# Fitting a nanobody to a mixed surface on a TusA family sulfurtransferase

The site on this bacterial TusA family sulfurtransferase posed a problem of mixed chemistry. Its largely helical surface put nonpolar side chains beside acidic and basic ones, and burying the former risked stripping water from the latter. All structures and binding changes described here were computed, and none was measured in the lab.

Target sequence: MSELPDAHVEWDAGRLGCGEVLVMLRSRMRRLAGGQVLKVTVRDLGAPEEMPAWCRMTRRRLLRADHPDYWIEQRQEP

Starting nanobody (VHH): QVQLQESGGGLVQPGGSLRLSCAASGTTLRGSTVGWYRQAPGKERELVASILGYNFTEYAESVEGRFTISRDNVKNTLYLQMNSLKPEDTAMYYCRDFNRNSWGQGTQVTVSS

Backbone model:
Amino acid sequence: MSELPDAHVEWDAGRLGCGEVLVMLRSRMRRLAGGQVLKVTVRDLGAPEEMPAWCRMTRRRLLRADHPDYWIEQRQEP
Amino acid sequence: QVQLQESGGGLVQPGGSLRLSCAASGTTLRGSTVGWYRQAPGKERELVASILGYNFTEYAESVEGRFTISRDNVKNTLYLQMNSLKPEDTAMYYCRDFNRNSWGQGTQVTVSS
């Protein structure tokens, strides 16, 4: 078992569904400097597909996906 | 029950345009996070455009500037306007309501000379 990535910010989204999580995630990720990592907990059963898909679309690196936990690195660009 | 029905796919030449529709019933698309995925044969399904909640739109780099996602709240319908189509846009296109974990049946888009 690999070591878990360090996270600069942690967020437990409770029971929120992916639709609401993505709205909030957009805002929370914009507050991070490039290279900083958010650990978010998303319990929606859709998250295993939706979280990686969103990260790929928005060019943010998904360092680890271990449902319900996701470690997302903010991209370096403005 | 939530139902999503895509339409508007078809065969088009490179450089052409299509508008996909996704009519929703059993749910209201207003305020939902919704999006369009596509899947080409043998490839992973990818998210190409989304509306986050009421008004934030996001696009994959491969379609930005060519595709426009929109929502008509009166008709409860999600749209994808696809312009300047390329062969690599060939895929089955699915709409998705992230708030209801719902998928449509898909509509085929084929871009071929």

Numbering runs sequentially along each chain, not by an antibody scheme. In the starting model, the binder's CDR2 lay against the target's Arg26, Trp54 and Met57, while CDR3 reached Leu22, Asp44 and Glu50. Thr33 in CDR1 hydrogen-bonded to the backbone of target Gly19, and framework residues Tyr37 and Leu47 covered target Ala53. Each variant was built on the running best, initially this design.

## 1. F56P+R96P

The binder's Phe56, in CDR2, rested against target Arg26, and Arg96, in CDR3, formed a salt bridge with target Glu50. With F56P+R96P, the binder was predicted to bind much worse, and no reliable pose emerged. Proline removes a backbone hydrogen-bond donor and restricts the chain, so either edit may have distorted its loop.

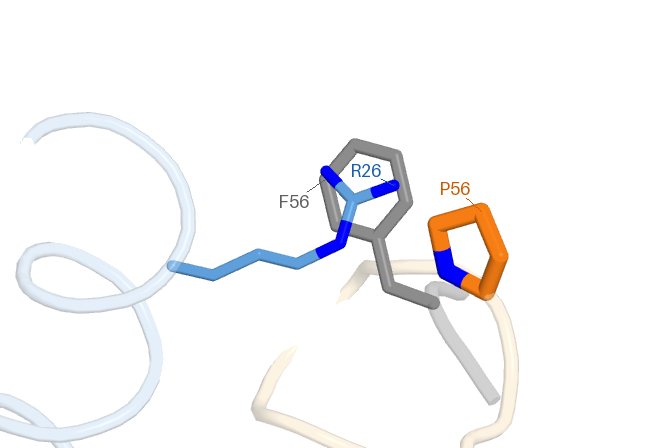
F56P laid onto the earlier pose beside Arg26, with the old side chain gray, the new one orange and target residues blue. The close-ups each come from a single predicted structure, whose polar contacts are dashed; the text follows the consensus of the predictions, so the two can differ.

## 2. F56Y+Y59Q

Phe56 again started against target Arg26, while Tyr59, also in CDR2, only grazed target Met57. In the F56Y+Y59Q variant, predicted recognition was far poorer. The model could not place the binder with confidence, leaving it unclear whether the added hydroxyl or the lost ring mattered.

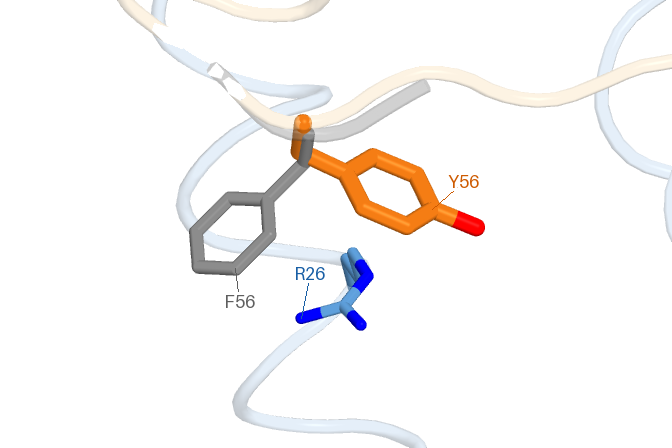
F56Y laid onto the earlier pose beside target Arg26.

## 3. Y59F+F98K

Tyr59 brushed target Met57, and Phe98 in CDR3 lay against target Leu22 and Glu50. Relative to the running best, Y59F+F98K strongly disfavored the modelled complex, and the pose was uncertain. Lysine might have suited the glutamate, but it probably covered the leucine poorly.

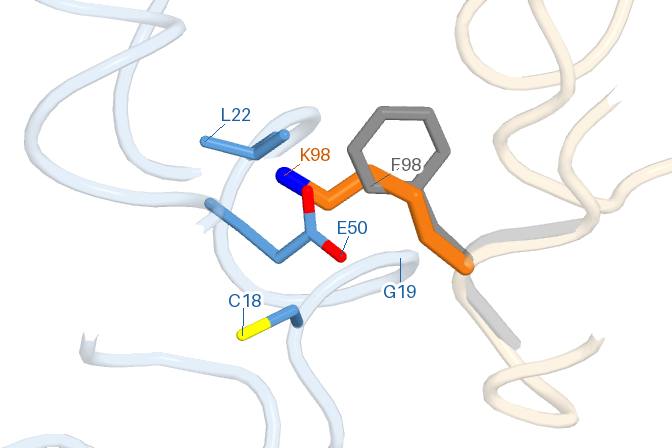
F98K laid onto the earlier pose among target Gly19, Leu22 and Glu50.

## 4. Y59N+F98L

Here asparagine replaced Tyr59 at the edge of target Met57, and leucine replaced Phe98 against target Leu22 and Glu50. Engineered into the running best, Y59N+F98L loosened predicted binding, with no dependable pose. Nonpolar character alone may not substitute for the broad ring, although Y59N could also have been responsible.

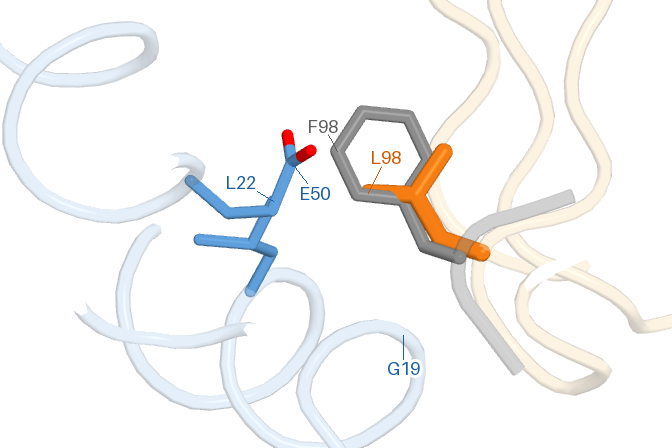
F98L with target Gly19, Leu22 and Glu50.

## 5. R96K

Arg96 lay along target Glu50 and paired with its carboxylate. With R96K, the binder was expected to hold the target much more loosely. No convincing pose remained, although the charge was conserved. Lysine's shorter reach and different hydrogen-bonding geometry may have been insufficient in this particular background.

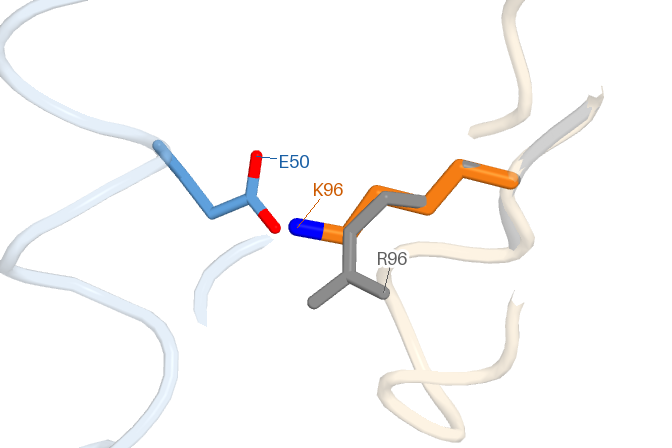
R96K laid onto the earlier pose beside target Glu50.

## 6. G53A+F56L

In CDR2, Gly53 skimmed target Val23 and Phe56 met target Arg26. With G53A+F56L on the binder, predicted binding went down, and the binding mode was unresolved. Glycine may have allowed a backbone turn that alanine resists, but the edits could not be separated.

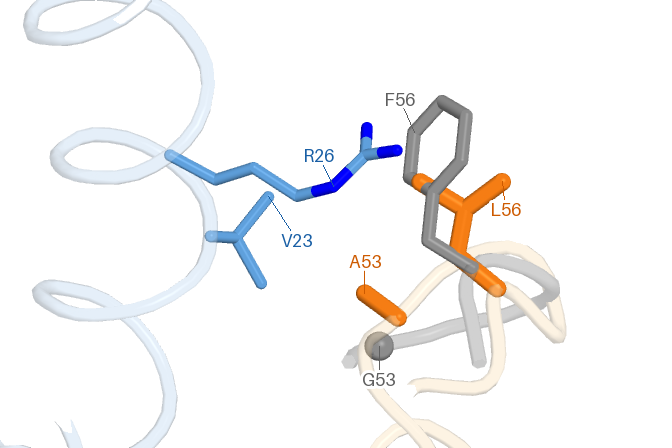
G53A and F56L with target Val23 and Arg26.

## 7. N101K

Asn101 in CDR3 hydrogen-bonded to target Asp44. When N101K was made, the binder was predicted to bind better, and this variant became the running best.

Lys101 formed a salt bridge with Asp44 and lay against target Gly46. Elsewhere, the binder's framework Glu61 gained a salt bridge to target Arg59, while its Glu58 lost contact with target Met57. A flexible cation probably suited this acidic edge better than a short, neutral amide.

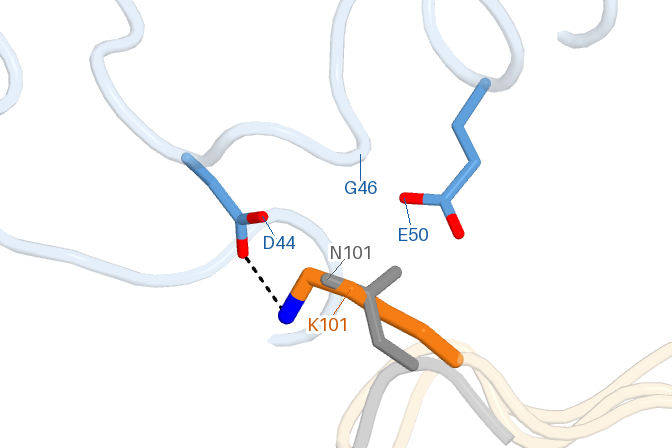
N101K with target Asp44, Gly46 and Glu50.

## 8. F56L+E58I

Phe56 leaned on target Arg26, and Glu58 in CDR2 hydrogen-bonded to target Trp54. In the F56L+E58I variant, modelled recognition was far poorer, and no trustworthy pose was found. Isoleucine cannot accept a hydrogen bond from the indole NH, a plausible cost, though F56L may have contributed.

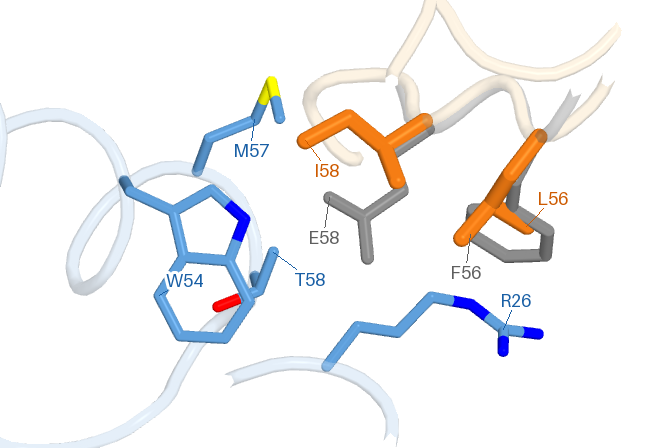
E58I and F56L laid onto the earlier pose near target Arg26, Trp54 and Met57.

## 9. L52Y

Leu52 in CDR2 nestled against the target's Leu22, Val23 and Arg26. Relative to the running best, L52Y seemed to disfavor complex formation in the prediction.

The tyrosine kept Leu22 and Arg26, gave up Val23 and hydrogen-bonded to target Trp54, while the binder's Glu58 lost its own bond to that tryptophan. The larger side chain apparently displaced an existing partner, so its new hydrogen bond was only an exchange.

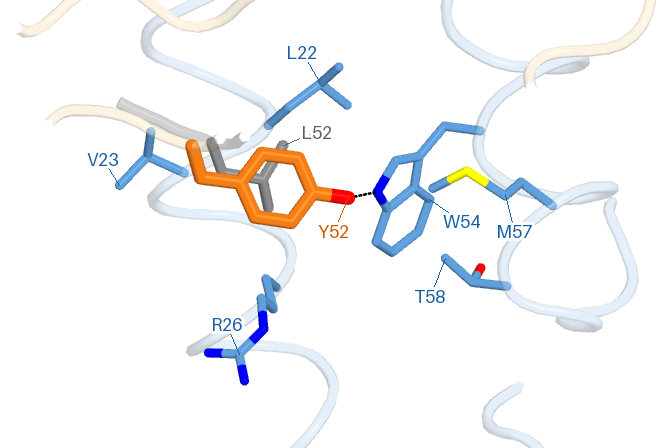
L52Y with target Leu22, Val23, Arg26 and Trp54.

## 10. S50T+N55L+F56I

Within CDR2, Ser50 just reached target Met57, Asn55 had no lasting contact, and Phe56 lay against target Arg26. Engineered together, S50T+N55L+F56I tightened predicted binding and were carried forward.

Thr50 now pressed against Met57, Ile56 kept the Arg26 contact, and Leu55 stayed clear of the target. Threonine's extra methyl group may have helped cover the methionine, though no edit was isolated. An aromatic ring was evidently dispensable at binder position 56.

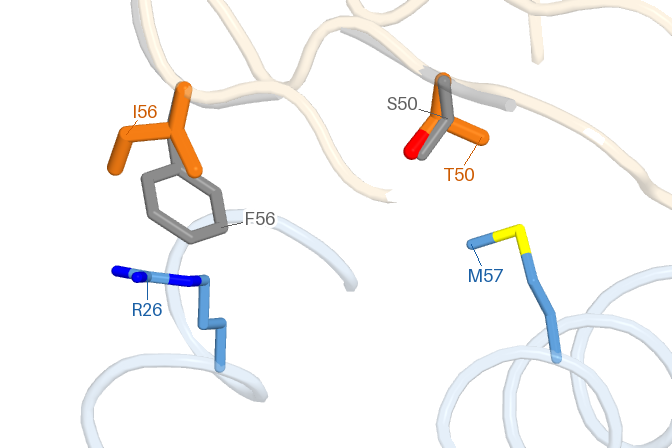
F56I and S50T with target Arg26 and Met57.

## 11. Y59I+R96Q+N99S

Tyr59 grazed target Met57, and Arg96 paired with target Glu50. Asn99 in CDR3 touched target Gly17 and hydrogen-bonded to target Glu20 and the backbone of Cys18 and Gly19. With Y59I+R96Q+N99S, the binder was expected to hold the target far more loosely.

Ile59 and Ser99 made no persistent contacts, and Gln96 only brushed Glu50. The binder's Glu58 gained packing against target Trp54, which probably could not offset the lost salt bridge and hydrogen bonds.

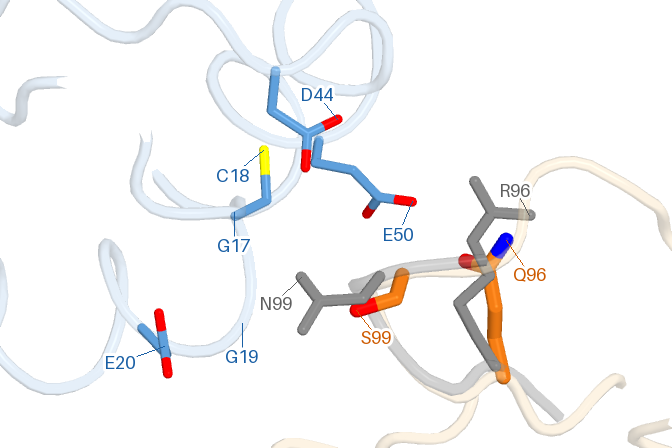
N99S and R96Q with target Cys18, Gly19, Glu20 and Glu50.

## 12. L29I+R96K

Leu29 in CDR1 made no regular contact with the target, while Arg96 still paired with target Glu50. With L29I+R96K on the binder, predicted binding went up, and both edits were kept.

Ile29 remained off the interface, but Lys96 bridged target Glu49 and Glu50. The binder's Lys101 also reached Glu50, and its Leu52 and Glu58 gained contact with target Val23 and Trp54, respectively. R96K alone had fared badly in the starting design, so context mattered. Lysine perhaps worked here because Lys101 shared the acidic patch, although the CDR2 edits or L29I could also explain the reversal.

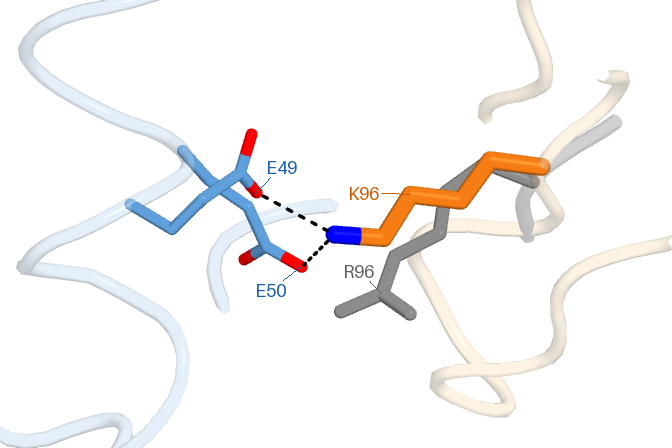
R96K with target Glu49 and Glu50.

## 13. T50M+Y59L

Thr50 sat against target Met57, which Tyr59 touched only lightly. When T50M+Y59L was made, the binder was predicted to bind better, giving a new running best.

Met50 kept the Met57 contact, and Leu59 remained marginal. A longer, flexible nonpolar chain may have fitted the target's methionine more closely, but the contacts alone did not explain the gain or assign it to either edit.

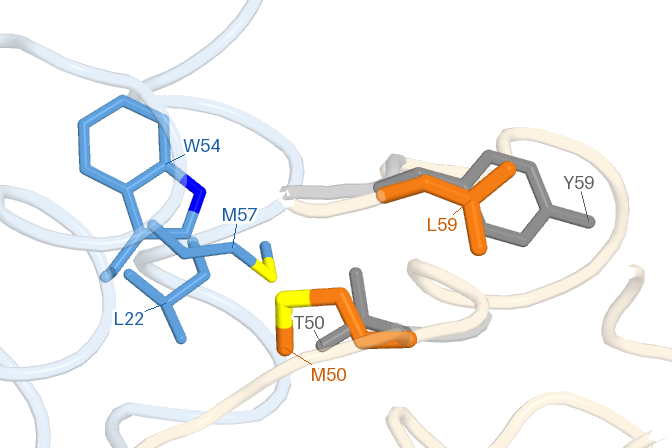
T50M and Y59L with target Leu22, Trp54 and Met57.

## 14. E58Q+N99L

By now Glu58 formed a salt bridge with target Arg26 as well as its hydrogen bond to target Trp54, and Asn99 rested on target Gly19. In the E58Q+N99L variant, predicted recognition was much poorer.

Gln58 still touched Arg26 and bonded to Trp54, but the salt bridge was gone, and Leu99 lost hold of the target. The glutamate's charge probably mattered beyond its shape, though the loss at position 99 could have shared the cost.

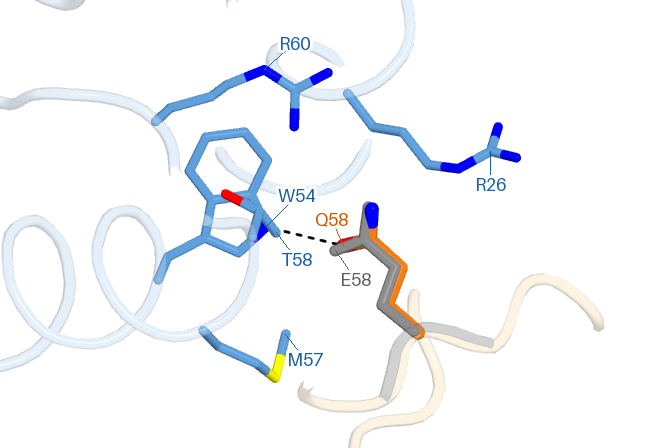
E58Q with target Arg26, Trp54 and Met57.

## 15. V34L+R100N

Neither Val34 in CDR1 nor Arg100 in CDR3 consistently touched the target. Relative to the running best, V34L+R100N left modelled complex formation essentially unaffected and was not kept. The replacements also stayed off the interface, the likely reason for the tolerance.

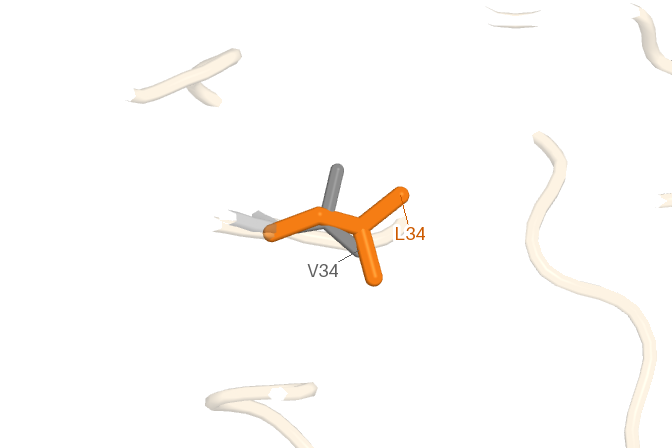
V34L, with no target residue close enough to be drawn.

## 16. L52A+G53Y+F98D

Leu52 met target Leu22 and Arg26, Gly53 skimmed target Val23, and Phe98 covered target Leu22 and Glu50. Engineered into the running best, L52A+G53Y+F98D greatly loosened predicted binding.

The pose was too uncertain to read. Stripping cover from Leu22, crowding Val23 and placing a carboxylate near Glu50 were all plausible causes.

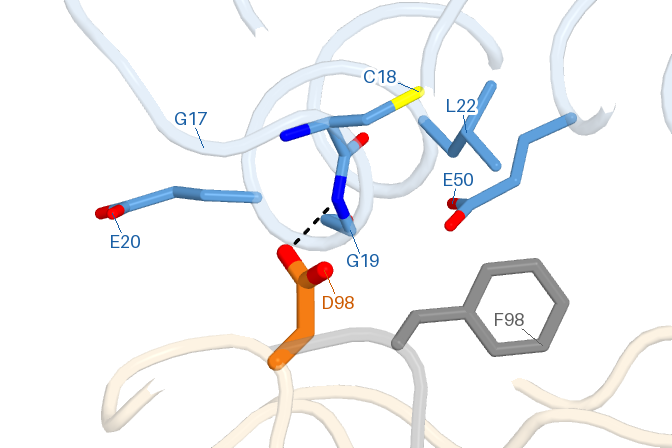
F98D with target Glu20, Leu22 and Glu50.

## 17. R100N

Arg100 had no stable partner on the target. With R100N alone, the binder was expected to bind about as well as the running best, which stayed unchanged. Asn100 found no partner either, suggesting that positive charge in CDR3 counted only where it reached an acid.

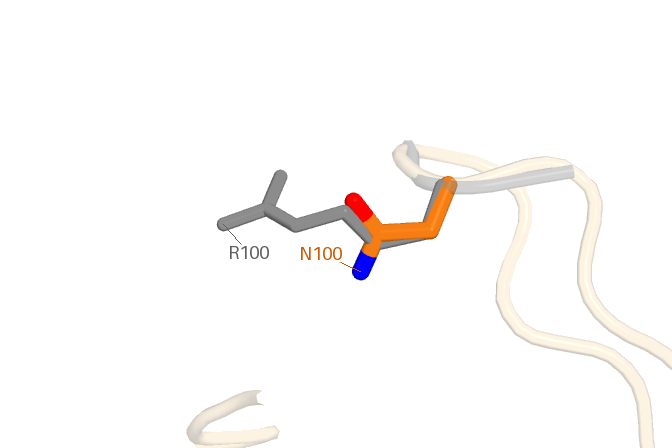
R100N, with no target residue near enough to be shown.

## 18. R30S+V34L

Arg30 and Val34, both in CDR1, lay outside the interface. With R30S+V34L on the binder, predicted binding was roughly flat, and neither edit was retained. Ser30 and Leu34 did not engage the target, so probably little changed for it.

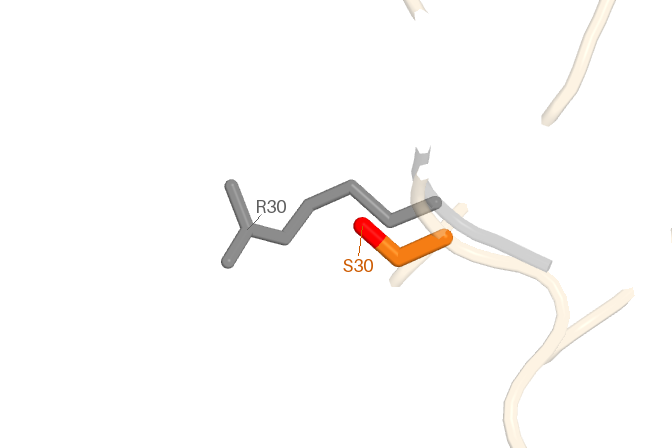
R30S, with no target residue within drawing range.

## 19. Y54G+R100N

The binder's Tyr54 in CDR2, like Arg100, had no sustained target contact. When Y54G+R100N was made, the binder was predicted to bind about equally well, and the running best stood. Neither replacement engaged the target, and the ring seemed expendable despite its interacting neighbors.

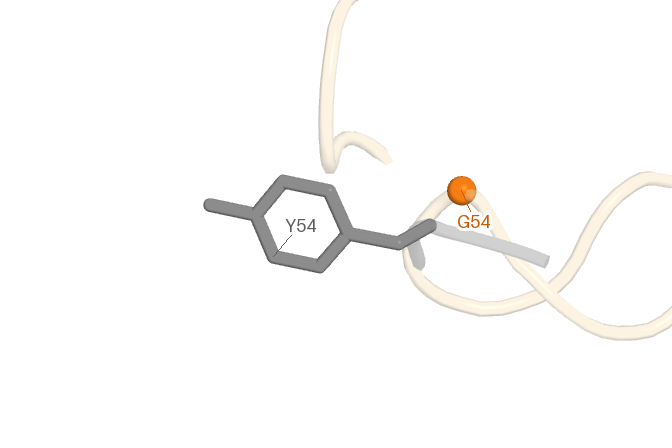
Y54G, with no target residue close enough to appear.

## What the target wanted

The best design overall was variant 13, which carried L29I, S50M, N55L, F56I, Y59L, R96K and N101K. Its modelled interface was confident, and its predicted binding was far better than that of the start.

Final sequence: QVQLQESGGGLVQPGGSLRLSCAASGTTIRGSTVGWYRQAPGKERELVAMILGYLITELAESVEGRFTISRDNVKNTLYLQMNSLKPEDTAMYYCKDFNRKSWGQGTQVTVSS

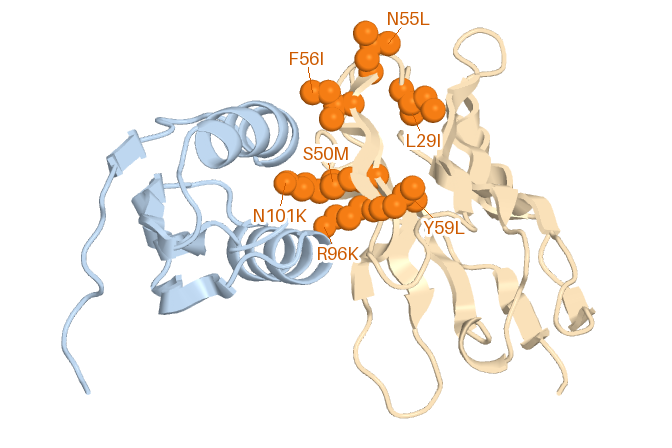
The whole final complex, with the target pale blue, the binder pale orange and side chains that differ from the start as orange spheres.

The predictions favored cations facing the target's Asp44, Glu49 and Glu50. Lysine at binder position 101 was the only improvement isolated by a single edit, while lysine at 96 depended on context. The basic side of the site was matched by acids, with binder Glu58 engaging target Arg26 and Trp54, and binder Glu61 pairing with target Arg59.

Between these charges, the models favored nonpolar cover, with binder Leu47 and Met50 on target Met57, Leu52 and Phe98 on target Leu22, and Ile56 along target Arg26. Binder Asn99 and Thr33 held target Gly19, and Tyr37 met target Glu49 and Ala53, though Thr33, Tyr37, Leu47 and Glu61 were never varied.

The predictions argued against tyrosine at binder position 52. Less directly, because these edits came in combinations, they also argued against neutralizing 58 or 96 and replacing Gly53, Phe98 or Asn99. The edits tried at binder positions 30, 34, 54 and 100, away from the interface, offered no predicted gain.